# Side chains at the interface of a minibinder and a DUF2247 protein

The target is a DUF2247 domain-containing protein from Pseudomonadota: MNLDLTAQKVRLSWKDILWGYGNKYLGWADVAAYARKMTLSDHDERVFKLSLINKSNILELKPVLEDLASEMRDYSPKNWLYVLLSDVFHRKEEFEDPLGEVEKIYADFDYPEEIESFVRYMPPKDGYIPSAHTYEENIARLYSHWEHYLNNGGGQG

The starting design is a 72-residue minibinder: MDKRKKAMKAVHKLVEKVKKIARETDDFDVIDKEVNSALDEVAENEEAKESFFFFIQYLIPYIRKRRERRRR

The binder's helix 1 lies against target residues including E103, A107, D110, Y111, E113, E116 and Y121. Helix 3 meets the target loop around R120 to P124, along with P130, Y135, N138, I139 and L142.

Every structure and outcome here is a computed prediction, not a laboratory measurement. Substitutions are always in the binder, and each mutant is built from and compared with the current lead, the best design so far.

## K5H and V15L

Is predicted binding better or worse with K5H and V15L? Far worse. K5 forms a salt bridge with target D110 and touches Y111, while V15 rests against target Y121. The mutant cannot be placed reliably, so neither substitution can be singled out.

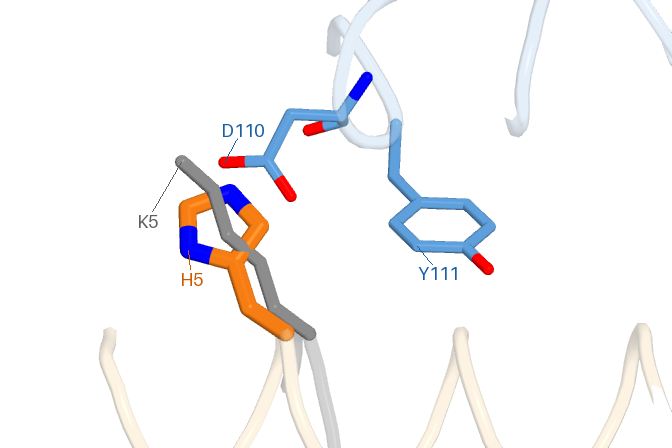
K5H near target D110 and Y111, with the old side chain gray, the new one orange and target residues blue. Throughout, dashed lines are the polar contacts of just the one model drawn; the text follows the consensus of the predictions, so the two can differ.

## K9H and V11L

Is the predicted effect of K9H and V11L on affinity positive, negative or null? Roughly null. H9 adds a hydrogen bond to target Y111, and L11 keeps the contact with Y121. Binder H12 also reaches Y111, but R4 loses its hydrogen bonds to target Y106 and the Y111 backbone. Gains and losses may cancel.

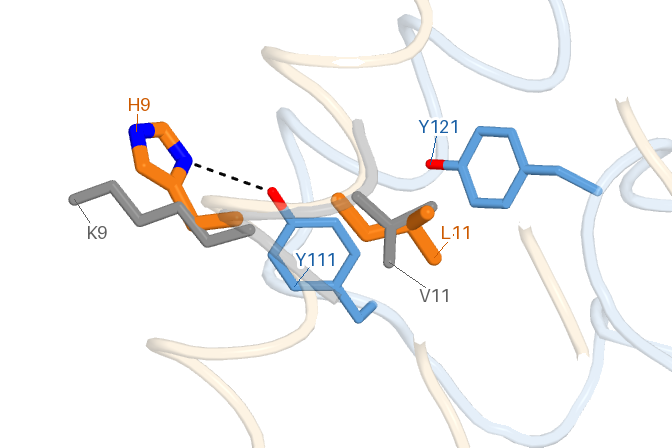
K9H and V11L with target Y111 and Y121.

## R4K and F54H

How do R4K and F54H rate for predicted affinity? Positive, and this mutant becomes the current lead. K4 keeps the salt bridges to target E113 and E116, though it loses arginine's hydrogen bonds and sits near the like-charged K125. H54 retains much of phenylalanine's packing and adds hydrogen bonds to the backbone of target R120 and M122, while binder H12 settles against Y121. A ring that also bonds to the loop plausibly explains the gain, although F54H is not tested alone.

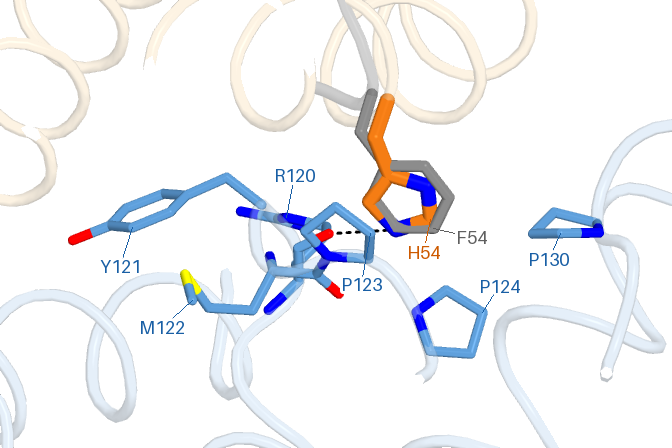
F54H with target R120, Y121, M122, P123, P124 and P130.

## K5P and Y58A

Are K5P and Y58A likely to harm binding? Yes, severely, and no dependable bound structure emerges. Proline removes the charge facing target D110 and tends to disrupt helices. Alanine removes the ring that spans target R120, Y135, N138, I139 and L142. Either could be responsible.

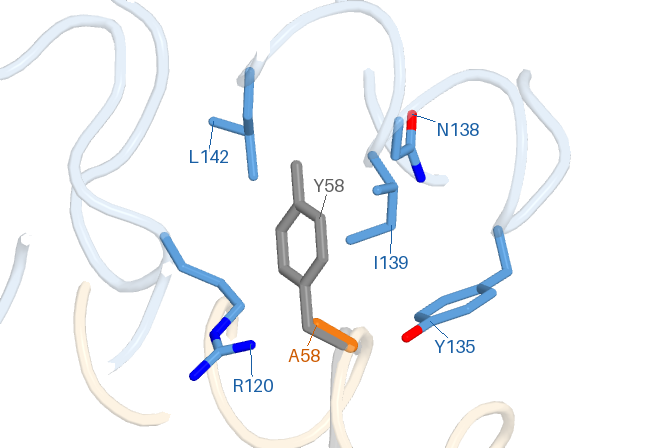
Y58A with target R120, Y135, N138, I139 and L142.

## K9F and Y62I

Where does the mutant with K9F and Y62I land in predicted binding? On par with the current lead. F9 lies against target Y111 as lysine does, and I62, like the tyrosine it replaces, only brushes the target. Both positions appear tolerant.

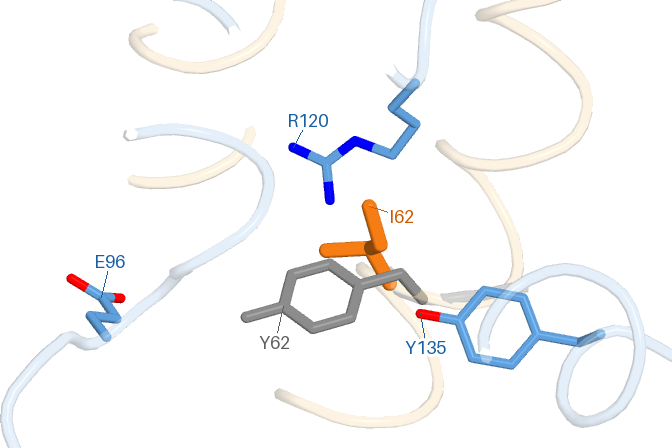
Y62I with target E96, R120 and Y135.

## E50N and S51Q

True or false: E50N and S51Q weaken predicted binding? True, greatly. N50 largely gives up the contact with target P123, while the larger Q51 presses against M122 and P123. Binder H12 also loses its packing with target E103 and Y121, so extra bulk beside the loop may shift the whole binder.

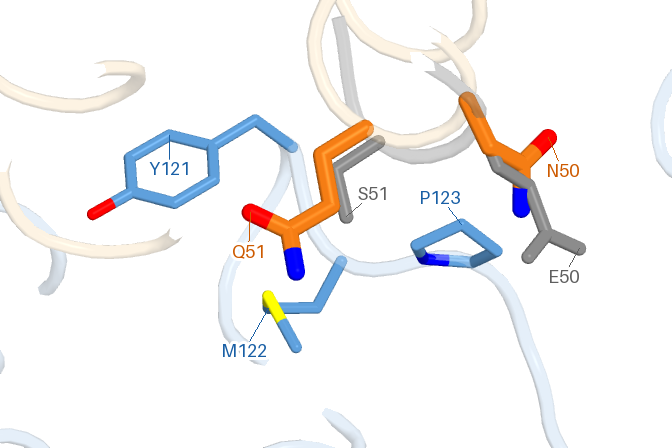
S51Q and E50N with target Y121, M122 and P123.

## H54N and Y58H

Is modelled binding better or worse with H54N and Y58H? Worse. N54 merely skims the target loop, without histidine's backbone hydrogen bonds. H58 keeps only R120 from tyrosine's broad patch, and binder F55 leaves target Y121. Both smaller side chains seem to underfill their sites.

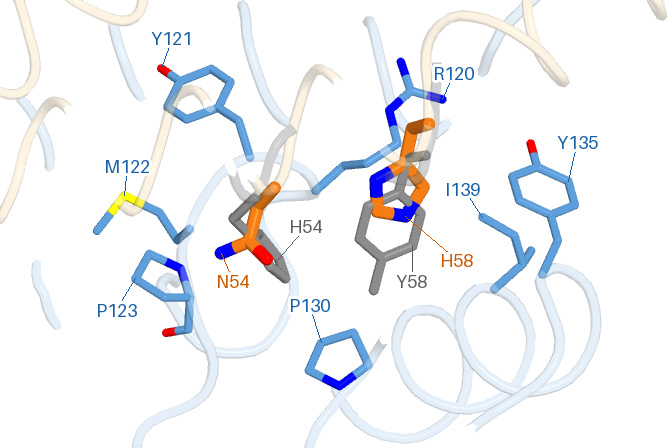
H54N and Y58H with target R120, Y121, M122, P123, P130, Y135 and I139.

## K5N and Y58H

What effect do K5N and Y58H have on computed affinity? A strongly negative one. N5 trades the salt bridge with target D110 for a hydrogen bond and touches Y111. H58 reaches target R120 and N138 but misses Y135, I139 and L142. That lost hydrophobic contact probably contributes, though N5 may share the cost.

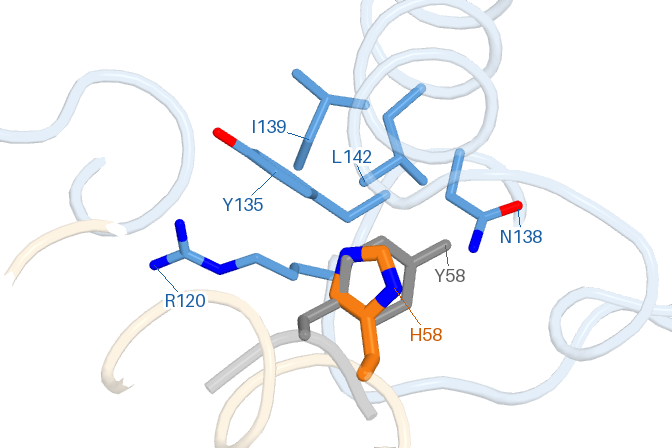
Y58H with target R120, Y135, N138, I139 and L142.

## K4R and K5Q

Do K4R and K5Q rate as positive, negative or null for affinity? Null, most likely. R4 regains its hydrogen bonds to target Y106 and the Y111 backbone. Q5 gives up the salt bridge but bonds to the D110 backbone and touches Y111. Unless the substitutions offset each other, position 5 can do without a charge, and the earlier gain owes more to H54 than to K4.

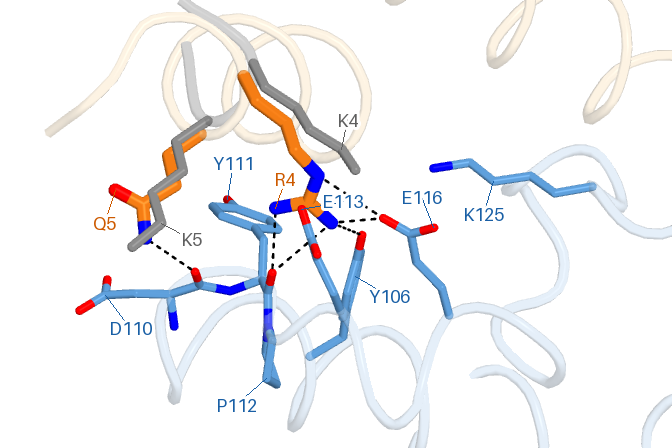
K4R and K5Q with target Y106, D110, Y111, P112, E113, E116 and K125.

## M8F and H12V

Are M8F and H12V expected to harm binding? Yes, badly, leaving the binder's placement uncertain. Flexible M8 fits against target Y111 and M122, where a rigid ring may be too bulky. H12 touches target E103 and A107 and hydrogen-bonds to Y121, a bond valine's side chain cannot make.

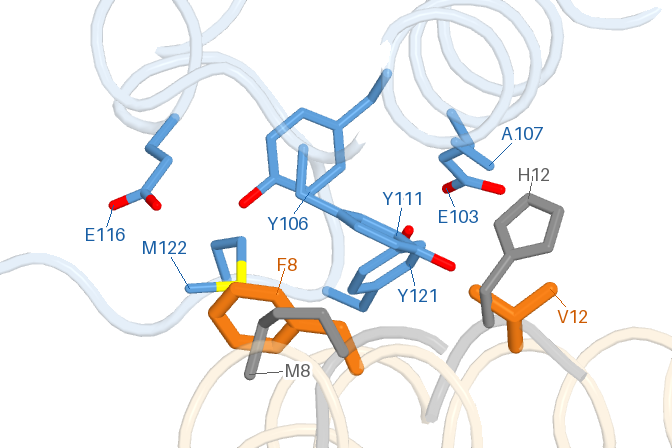
M8F and H12V with target E103, Y106, A107, Y111, E116, Y121 and M122.

## H12R and Y62E

Where do H12R and Y62E put the binder in the predictions? Far below the current lead. R12 lies against target K104 and A107, abandoning E103 and Y121. E62 and binder K65 gain contact with target Y135, but this apparently cannot make up for losing histidine's fit.

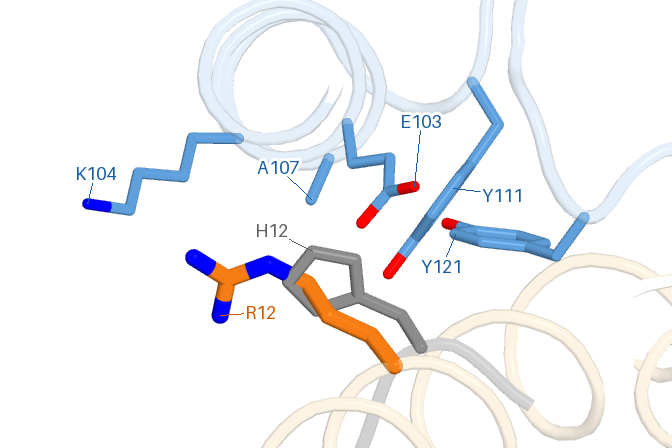
H12R with target E103, K104, A107, Y111 and Y121.

## E16Q and H54R

True or false: E16Q and H54R make a weaker predicted binder? True. Q16 removes a negative charge near target E103, but R54 loses the backbone hydrogen bonds, and binder H12 lets go of target E103 and Y121. New links from binder K19 to target D97 and from binder S51 to target Y121 seem insufficient compensation.

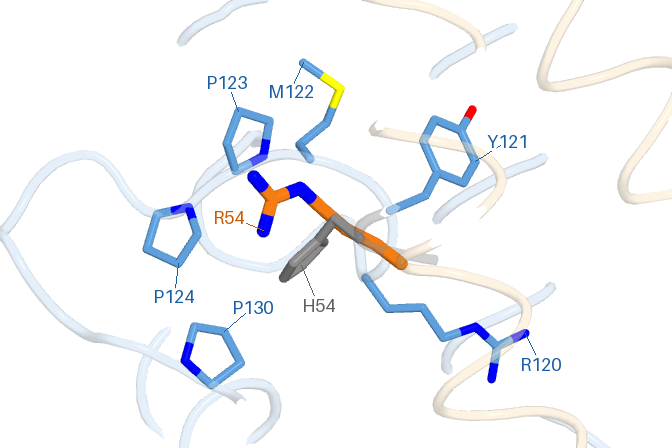
H54R with target R120, Y121, M122, P123, P124 and P130.

## V15K and Y62F

Is predicted binding better or worse with V15K and Y62F? Much worse, with no trustworthy arrangement of the complex. Position 62 has already accepted isoleucine, so suspicion falls on K15, which replaces a compact hydrophobic group beside target Y121 with a long, charged one.

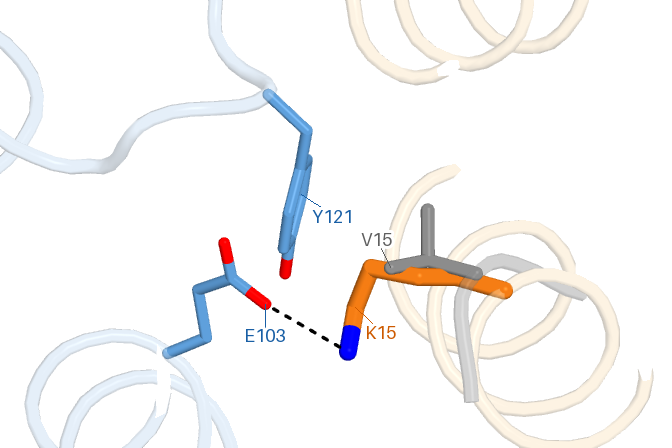
V15K with target E103 and Y121.

## M8E and K19H

Is the modelled effect of M8E and K19H positive, negative or null? Strongly negative, and the binder finds no convincing position. E8 puts a charge where methionine meets target Y111 and M122, which is probably costly. Histidine also replaces the lysine that pairs with target E103, so the cause is not isolated.

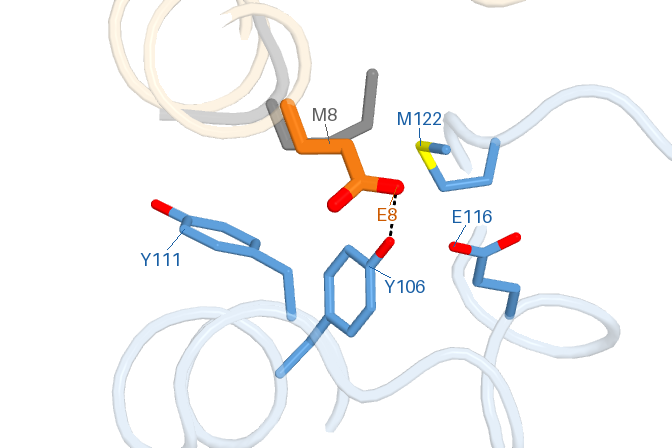
M8E with target Y106, Y111, E116 and M122.

## H12E and Q57M

How do H12E and Q57M rate for computed affinity? Very negative. M57 gains firmer contact with target P130, and binder S51 bonds to the Y121 backbone, but E12 keeps only A107. Binder V15 leaves target Y121, and H54 loses its bond to M122. Once more, replacing H12 accompanies a large drop, here perhaps aggravated by repulsion from target E103.

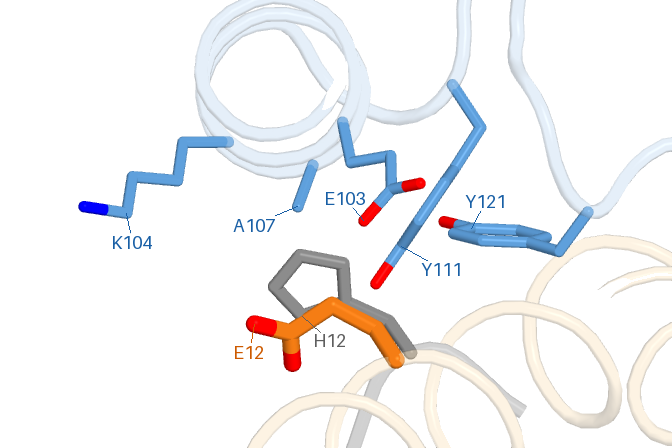
H12E with target E103, K104, A107, Y111 and Y121.

## M1L and K19L

Are M1L and K19L likely to harm binding? No, they are predicted to help, and this mutant becomes the current lead. Position 1 makes no lasting target contact either way. L19 gives up the salt bridge with target E103 but removes a positive charge near R120, and binder E16 no longer crowds E103. Relief of repulsion may explain the gain, since leucine itself only grazes the target.

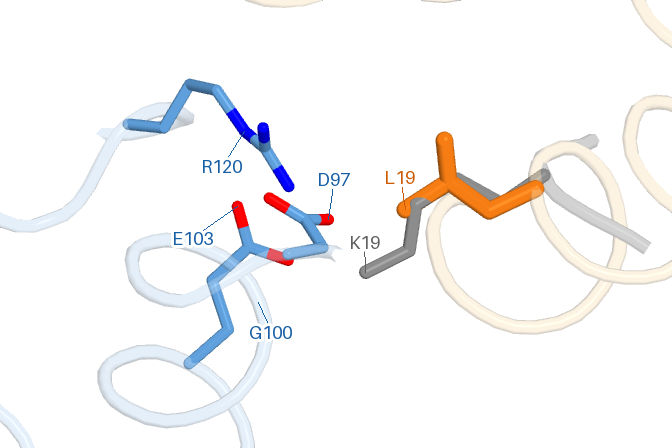
K19L with target D97, G100, E103 and R120.

## Y58H and I63L

Where does the mutant with Y58H and I63L land in predicted binding? Below the current lead. H58 holds only target R120, and binder R66 loses its salt bridge with target E96. Position 63 stays clear of the target, making the loss of tyrosine the likelier cause.

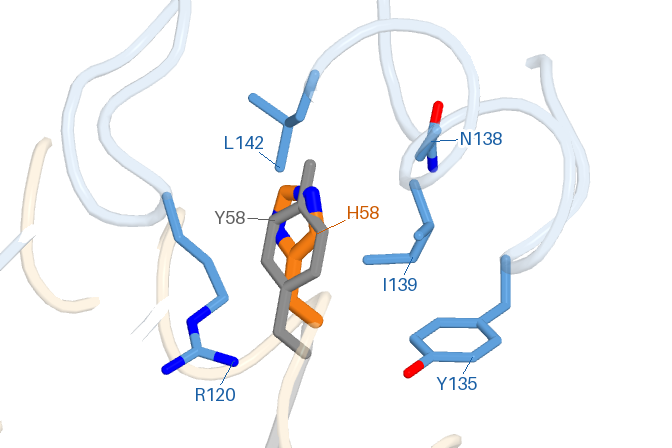
Y58H with target R120, Y135, N138, I139 and L142.

## The final design and what this target wants

The best design overall carries M1L, R4K, K19L and F54H: LDKKKKAMKAVHKLVEKVLKIARETDDFDVIDKEVNSALDEVAENEEAKESFFHFIQYLIPYIRKRRERRRR

Its interface is modelled with confidence, and it is predicted to bind far better than the starting design.

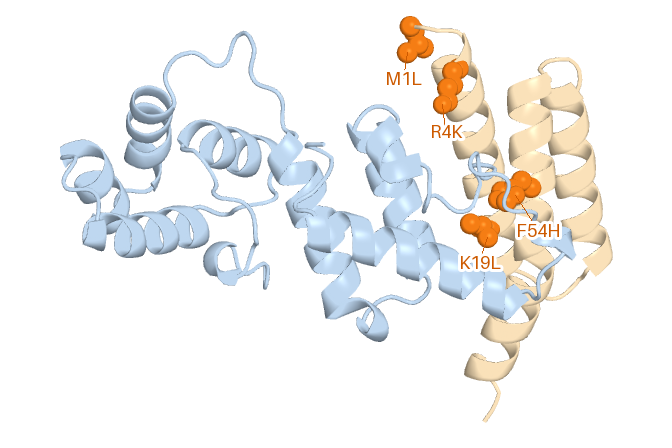
The final complex, with the target pale blue, the binder pale orange and side chains that differ from the start as orange spheres.

The predictions favor a binder that surrounds target Y121 and its loop. That means histidine at 12 to bond with Y121, histidine at 54 to bond with the loop backbone, and hydrophobic V11, V15 and F55 alongside. They also favor methionine at 8 against target Y111 and M122, tyrosine at 58 across the patch from R120 to L142, and lysine or arginine at 4 facing E113 and E116. Leucine appears preferable to lysine at 19, near target R120.

Binder positions 9 and 62 look permissive, and position 5 accepts lysine or, alongside R4, glutamine. Because all substitutions come in pairs, individual preferences remain inferences. With that caution, the predictions argue against replacing H12 or H54, shrinking Y58, placing charges at 8 or 15, putting proline at 5, and disturbing E50 and S51 beside the target loop.